Biochemist: The target is an ester cyclase from Acidimicrobiia: MAMVRSARERPPILMSEPDLMSEPDNLVLARRVMDELFNTGNLSVADELFAADVVDHGAPPGLQSRGRDGVKESVANLHLAFPDIQYVIEDEWAIDDLVIHRTTGRGTMRGEYLGFAPTGRGAEWPGIHILRFADGRIVDHWGVGDRLSMMQQLGIVPVHEA

The starting minibinder is: MDIEKIAKKFFTKEEIEKLKKNFENKDDLFIPVEIKLNNYNREFNDKVGKILEKAFKSGKPEEKRKALEEILKETKELQKLKKNYIELLKEEKS

In silico complex, binder last:
């Protein structure tokens, strides 16, 4: 009787030959988005990870949703608002050309964000990020954070009790 | 777009009229809409982990793909609602 339990444990990400399988490679690349781009603010990493024509479907209002420059603008604005920003990947899934992250973001608002003045308050917010890959690069990103909870914690939107 | 359009995603027409009657103007819908959006967002985040964990435990590609399509569809809808709400908040404060 074959033991299926070893398949339930987290096997090494690289389970297949590099030219036959992209799901483990996509997970590694997706982690770099959080670890090497969003958490560091090193904008040049966007040129390595994202397609030139990437679409960020979750771009904040007033920011560019198309192209690497839009990704760089979003990251730069996050770091200006939250110099201590940090995302943690809580869960990850890959199938076909998609990777999904469930994340926790945190930061202290020391700069302008979405047109709101800094409050000096901190926030911690959950998020879902979905990345579509083509030819080893990200071509689409859908991100949904708990932005209302974040803005309430930051003190720019009132907290109302039910 | 106005706040009432977003409110229709969470409230019936009758409920909207009752909420407006409890306040002096239609902009009073921001508070109840905000509460609903916050609850929806929290529920969505909790649901994603459960849906994907179940689909991935099945080991069946069709179940994984179905779960991903459902989550992506809801992600897109929630993104749109939250973007529109934040834009309306900025306009009201200007």
């Amino acid at each position: 009787m074959a033991m299926v339990r070893s398949a339930r444990e987290r096997p090494p990400i690289l389970m297949s030959e590099p030219d036959l399988m992209s799901e483990p490679d996509n997970l590694v690349l997706a982690r770099r988005v959080m670890d090497e781009l969003f958490n560091t603010g090193n904008l040049s990493v966007a040129d390595e990870l994202f397609a030139a024509d990437v679409v960020d479907h979750g771009a904040p209002p007033g920011l560019q949703s198309r192209g690497r420059d839009g990704v760089k603008e979003s990251v730069a604005n996050l770091h200006l608002a939250f110099p201590d920003i940090q995302y943690v990947i809580e869960d990850e899934w890959a199938i076909d050309d998609l990777v999904i992250h469930r994340t926790t973001g945190r930061g202290t608002m020391r700069g302008e964000y979405l047109g709101f003045a800094p409050t000096g308050r901190g926030a911690e917010w959950p998020g879902i990020h979905i990345l579509r890959f083509a030819d080893g690069r990200i071509v689409d990103h859908w991100g949904v954070g708990d932005r209302l909870s974040m803005m309430q914690q930051l003190g720019i939107v009132p907290v109302h009790e039910a | 777009m106005d706040i009432e359009k977003i409110a229709k995603k969470f409230f019936t027409k009758e409920e909207i009229e009752k909420l407006k009657k409890n306040f002096e103007n239609k902009d009073d819908l921001f508070i109840p809409v905000e509460i609903k959006l916050n609850n929806y967002n929290r529920e969505f985040n909790d649901k994603v982990g459960k849906i994907l964990e179940k689909a991935f435990k099945s080991g069946k590609p069709e179940e994984k793909r179905k779960a991903l399509e459902e989550i992506l569809k809801e992600t897109k809808e929630l993104q749109k609602l939250k973007k529109n709400y934040i834009e309306l908040l900025k306009e009201e404060k200007s």

Structural biologist: Every structure and binding outcome here comes from prediction, not measurement.

Biochemist: Round one makes p.Arg42Gly and p.Lys64Glu in the binder. Arg42 grazes target Asp146, and Lys64 rests against target Ile95. Is this variant predicted to bind worse than the start?

Structural biologist: Yes, far worse, with no reliable docking. Glycine may loosen the helix, or target Asp96 may repel the glutamate.

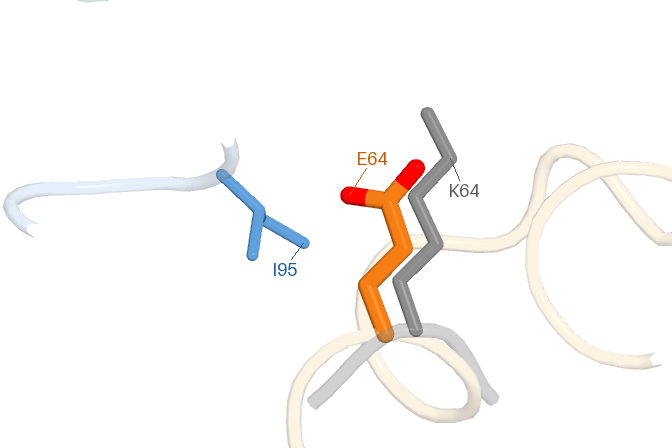
p.Lys64Glu near target Ile95, overlaid on the starting pose, with the old side chain gray, the new orange and the target blue. Only one of the repeated predictions is pictured each time, with dashes for its possible hydrogen bonds; the discussion ignores those that don't recur across predictions.

Biochemist: Next come p.Asn45Gln and p.Tyr85Thr. Asn45 touches target Pro126; Tyr85 has no stable partner. Do they leave predicted binding unchanged?

Structural biologist: No, it goes up, and this becomes the incumbent. Gln45 spans target Pro126 through Ile128 and hydrogen-bonds to the backbones of Gly127 and Gly145. Its longer reach probably helps, though Thr85, still unpartnered, could contribute.

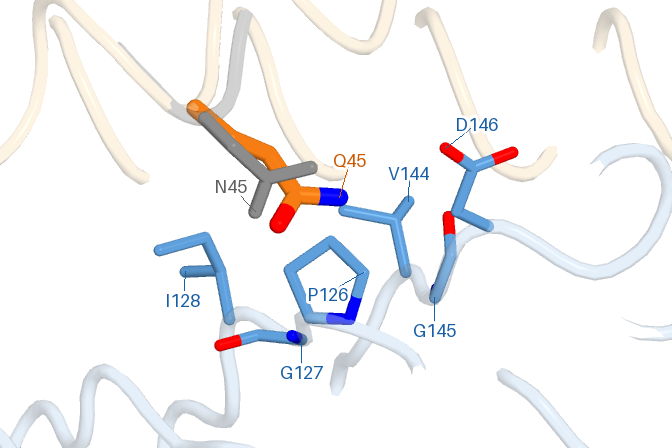
p.Asn45Gln beside target Pro126, Gly127, Ile128 and Gly145.

Biochemist: Take p.Glu34Ile with p.Arg65Tyr. Glu34 brushes target Leu148; Arg65 touches target Ile95 and salt-bridges Asp96. True or false: predicted binding weakens.

Structural biologist: True, drastically, and the pose becomes uncertain. Tyrosine cannot keep that salt bridge, a plausible cost.

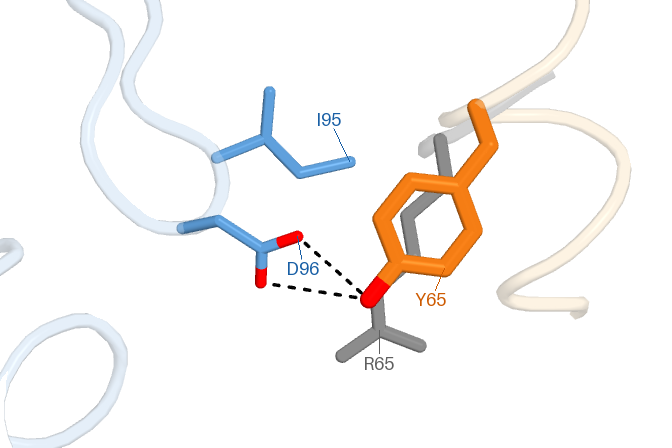
p.Arg65Tyr beside target Ile95 and Asp96.

Biochemist: Now p.Arg42Lys, p.Leu78Ala and p.Lys90Leu. The old residues skim target Asp146, touch Val144 and touch Leu114, respectively. Is predicted binding worse than the incumbent's?

Structural biologist: Yes, much worse. Lys42 has no lasting contact, Ala78 keeps target Val144, and Leu90 moves to target Pro61. Binder residues 41 and 45 lose their hydrogen bonds to the target backbone, which new bonds elsewhere apparently cannot offset.

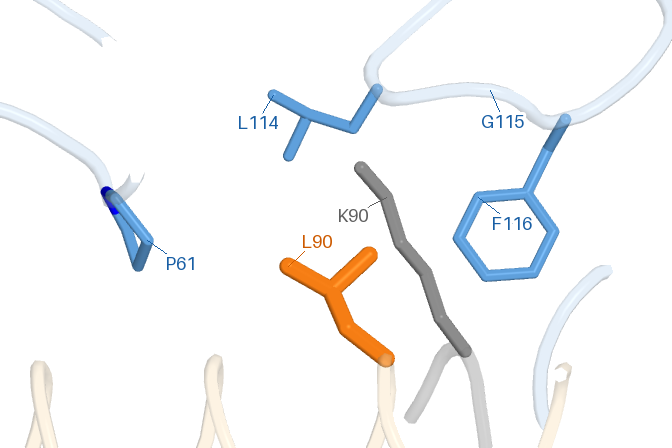
p.Lys90Leu with target Pro61, Leu114 and Phe116.

Biochemist: p.Gln45Asn alters the residue bonded to target Gly127 and Gly145, and p.Lys93Val one lying against target Phe116. Is computed binding unchanged?

Structural biologist: No, it goes down. Val93 keeps target Phe116 and adds Ile156, but Asn45 makes only glancing contacts. Together with round two, that suggests glutamine's extra methylene brings the target backbone within reach.

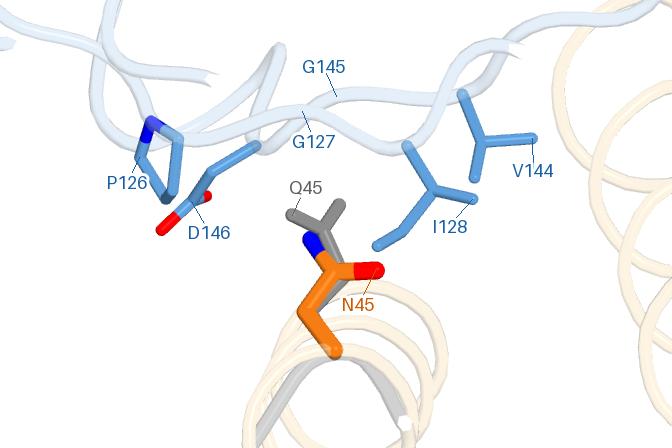
p.Gln45Asn near target Gly127, Ile128 and Gly145.

Biochemist: Consider p.Glu34Ile, p.Leu52Tyr and p.Leu72Phe. Glu34 grazes target Leu148, Leu52 meets target Trp93 and Ile100, and Leu72 meets target Ile130 and Trp142. True or false: they make a weaker predicted binder.

Structural biologist: True, far weaker, without a dependable pose. Rigid rings may crowd hydrophobic sites that leucine fits.

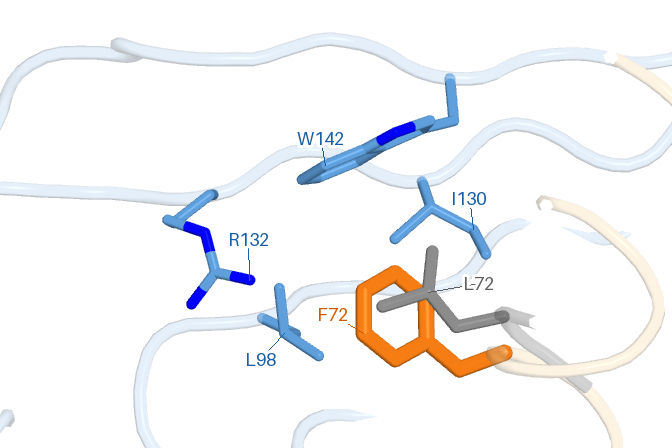
p.Leu72Phe beside target Ile130 and Trp142.

Biochemist: What about p.Glu34Asp with p.Phe56Leu? Glu34 has that light Leu148 contact, and Phe56 lies against target Trp93 and Ala94. Is the variant modelled as worse?

Structural biologist: Yes, substantially; its placement is unresolved. Leucine may cover the tryptophan less well, and aspartate is a poorer helix former than glutamate.

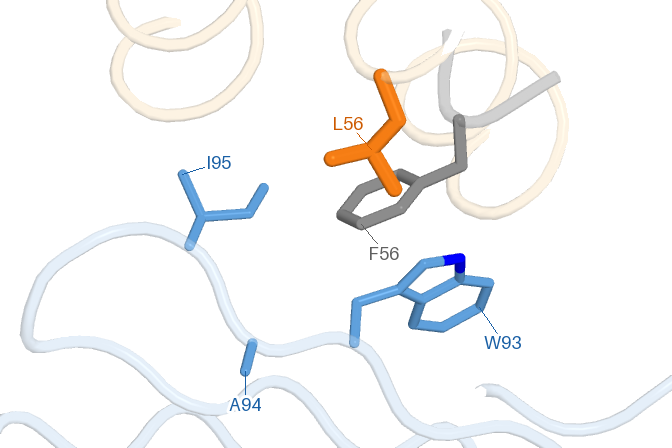
p.Phe56Leu beside target Trp93, Ala94 and Ile95.

Biochemist: Then p.Asn38Phe and p.Leu52Trp. Asn38 contacts target Leu148, and Leu52 contacts target Trp93 and Ile100. Does expected binding stay put?

Structural biologist: No, it plunges, and no convincing complex emerges. A large aromatic at 52 again suggests crowding, although Phe38 could be responsible.

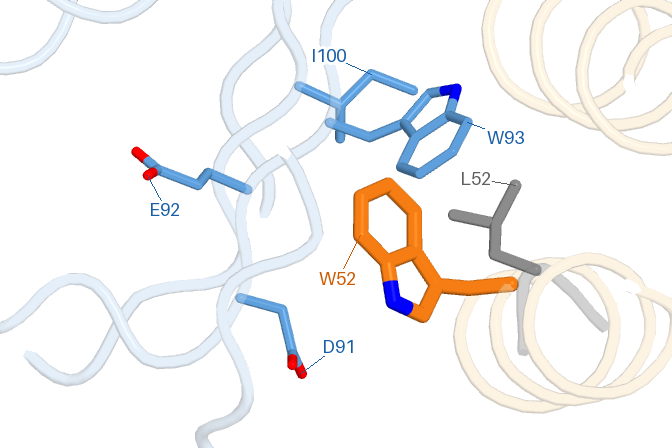
p.Leu52Trp beside target Trp93 and Ile100.

Biochemist: Next are p.Phe44Leu and p.Leu72Ala. Phe44 skims target Ile128 and Val144; Leu72 sits against target Ile130 and Trp142. True or false: modelled binding weakens.

Structural biologist: True, greatly, with no trustworthy docking. Both side chains shrink, perhaps leaving hydrophobic space unfilled.

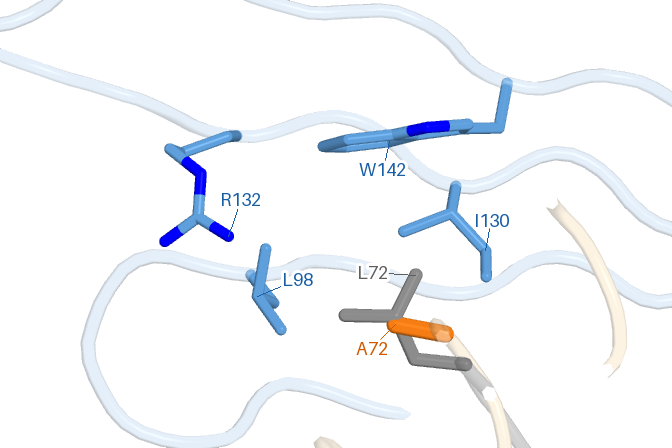
p.Leu72Ala near target Ile130 and Trp142.

Biochemist: Now p.Glu34Arg, p.Arg65Tyr and p.Lys93Arg. On the target, Glu34 brushes Leu148, Arg65 pairs with Asp96, and Lys93 touches Phe116. Is this predicted to trail the incumbent?

Structural biologist: Yes, by far, and the pose is again doubtful. The salt bridge is a suspect. However, every Glu34 variant so far also fares badly, which its faint contact doesn't explain.

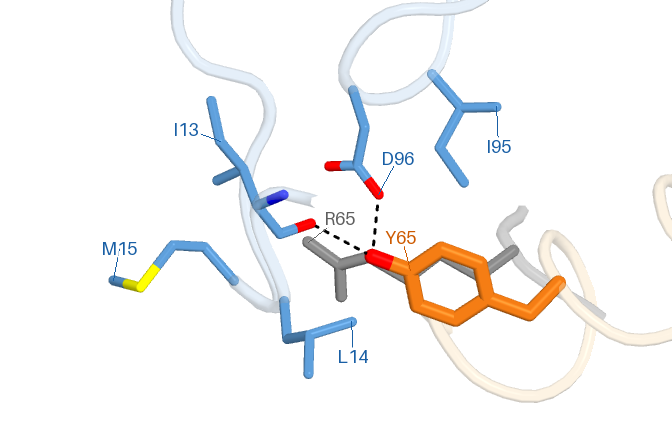
p.Arg65Tyr with target Ile95 and Asp96.

Biochemist: Take p.Asn38Ile, p.Asn41Gln and p.Leu68Ala. Asn38 touches target Leu148, Asn41 hydrogen-bonds to target Gly145's backbone, and Leu68 contacts target Ile95, Leu98 and Ile100. Is predicted binding unchanged?

Structural biologist: No, it rises, and all three carry forward. Ile38 covers target Leu148 and Ser149, Gln41 lies along Gly145 and Asp146, and Ala68 keeps only Ile95. Binder Leu37 and Phe44 settle against target Leu148 and Ile128, though Gln45 loses its Gly145 bond. Better hydrophobic cover around Leu148 may explain the gain, but no replacement is isolated.

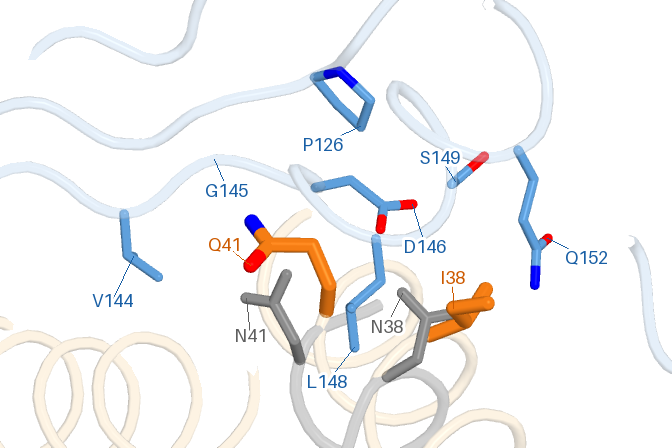
p.Asn41Gln and p.Asn38Ile beside target Gly145, Asp146, Leu148 and Ser149.

Biochemist: Then p.Phe10Leu and p.Gly49Lys. Phe10 has no regular target contact, and Gly49 grazes target Trp93. True or false: computed binding weakens.

Structural biologist: False, it strengthens, giving a new incumbent. Lys49 salt-bridges target Asp91, despite lying against the similarly charged Arg102, and binder Gln41 gains a bond to target Val144's backbone. The charge pair and a steadier helix could both help; Leu10, still off the interface, might act through the fold.

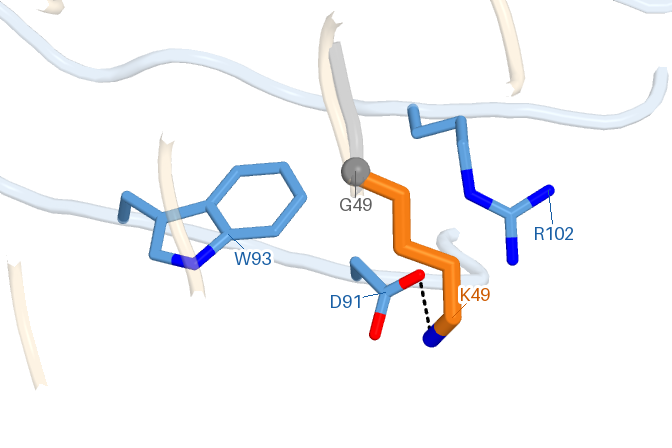
p.Gly49Lys among target Asp91, Trp93 and Arg102.

Biochemist: What of p.Leu37Val and p.Ile86Val? Both old residues contact target Leu148, and Ile86 also reaches Arg147 and Met151. Is the variant expected to bind worse?

Structural biologist: Yes, worse. Val37 only just reaches target Leu148, and Val86 loses steady contact. Valine seems too short for this patch.

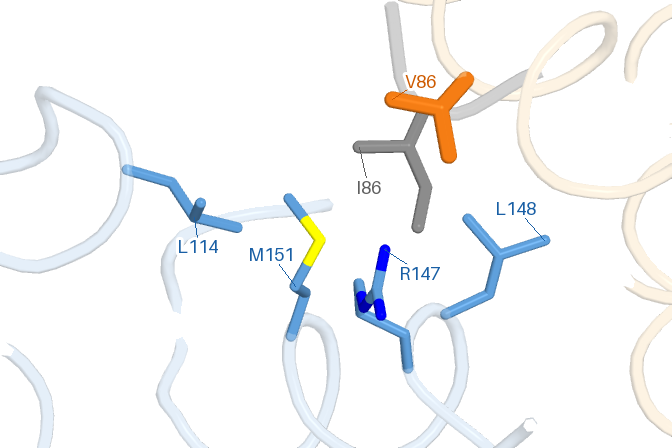
p.Ile86Val near target Arg147, Leu148 and Met151.

Biochemist: Next come p.Ile38Asn, p.Glu53Leu and p.Leu72Phe. Ile38 covers target Leu148 and Ser149, Glu53 sits near the like-charged target Asp91, and Leu72 meets target Ile130 and Trp142. Does modelled binding hold level?

Structural biologist: No, it falls steeply. Leu53 removes the repulsion but finds no partner, and Phe72 adds target Leu98. Asn38 loses target Ser149, while binder Leu37 and Gln41 shed contacts. Poorer cover of Leu148 or crowding at 72 could be the cause.

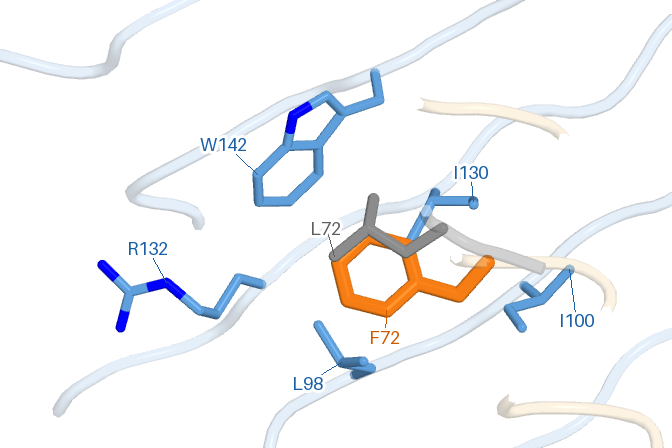
p.Leu72Phe among target Leu98, Ile130 and Trp142.

Biochemist: Now p.Lys76Glu, p.Lys82Glu and p.Lys93Leu. Lys76 touches target Trp142, Lys82 bonds to target Gly145's backbone and salt-bridges Asp146, and Lys93 touches target Phe116. True or false: predicted binding weakens.

Structural biologist: False; it barely shifts, so the incumbent stays. Glu76 and Leu93 keep the same aromatic partners. Glu82 sits close to target Asp146 but gains a salt bridge and backbone bond with Arg147, apparently trading one charged partner for another.

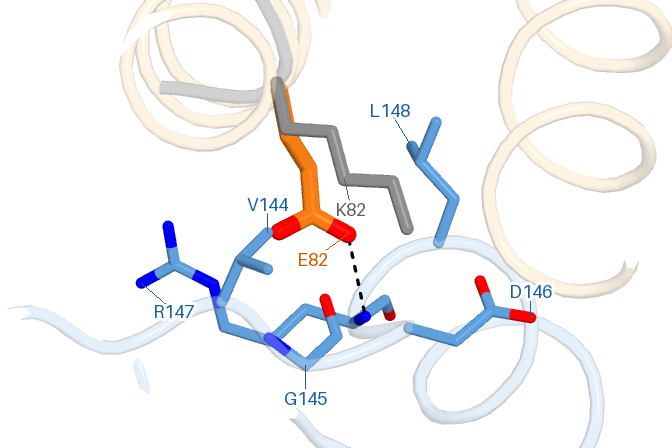
p.Lys82Glu beside target Gly145, Asp146 and Arg147.

Biochemist: Take p.Leu72Val and p.Leu89Phe. Leu72 contacts target Ile130 and Trp142, while Leu89 skims target Leu148. Is predicted binding worse than the incumbent's?

Structural biologist: Yes, worse. Phe89 finds target Val157, but Val72 loses Trp142, and binder Lys82 loses its salt bridge. Larger and smaller residues at 72 both accompany declines, suggesting leucine fits best, though it never changes alone.

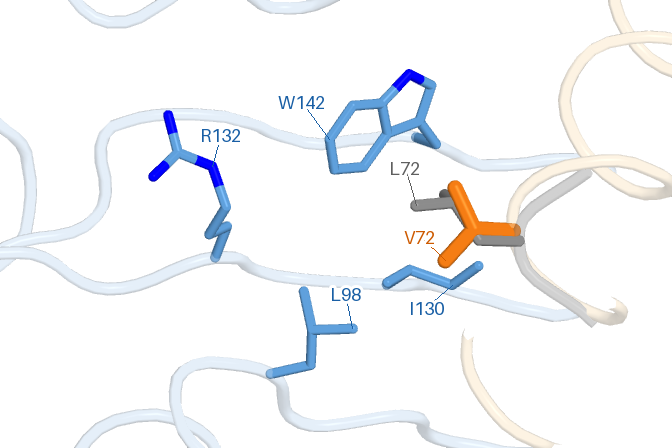
p.Leu72Val near target Ile130 and Trp142.

Biochemist: Which design comes out best?

Structural biologist: The round-twelve design, carrying p.Phe10Leu, p.Asn38Ile, p.Asn41Gln, p.Asn45Gln, p.Gly49Lys, p.Leu68Ala and p.Tyr85Thr. Its interface is confidently modelled, and it is predicted to bind far better than the start: MDIEKIAKKLFTKEEIEKLKKNFENKDDLFIPVEIKLINYQREFQDKVKKILEKAFKSGKPEEKRKAAEEILKETKELQKLKKNTIELLKEEKS

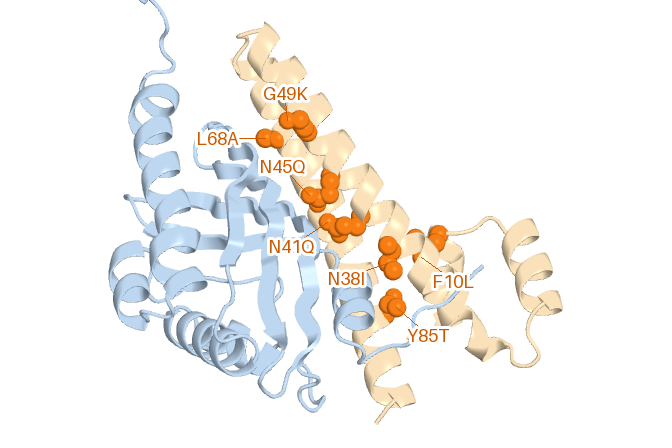
The final complex, with the target pale blue, the binder pale orange and side chains differing from the start as orange spheres.

Biochemist: What does this target want from a binder?

Structural biologist: The predictions favor closely fitted hydrophobic side chains on the binder's third and fourth helices. Leu52 and Phe56 cover target Trp93, Leu72 meets target Ile130 and Trp142, and Leu37, Ile38 and Ile86 surround target Leu148. Glutamines at binder positions 41, 45 and 79 reach the target backbone at Val144, Gly127 and Gly143. Positive residues at 49 and 65 pair with target Asp91 and Asp96, while 82 seems to accept either charge and 68 tolerates alanine.

They disfavor large aromatics at binder position 52, resizing Leu72, shortening Leu37, Gln45 or Ile86, and replacing Glu34, Arg42 or Arg65. Because replacements always come in groups, each preference remains an inference.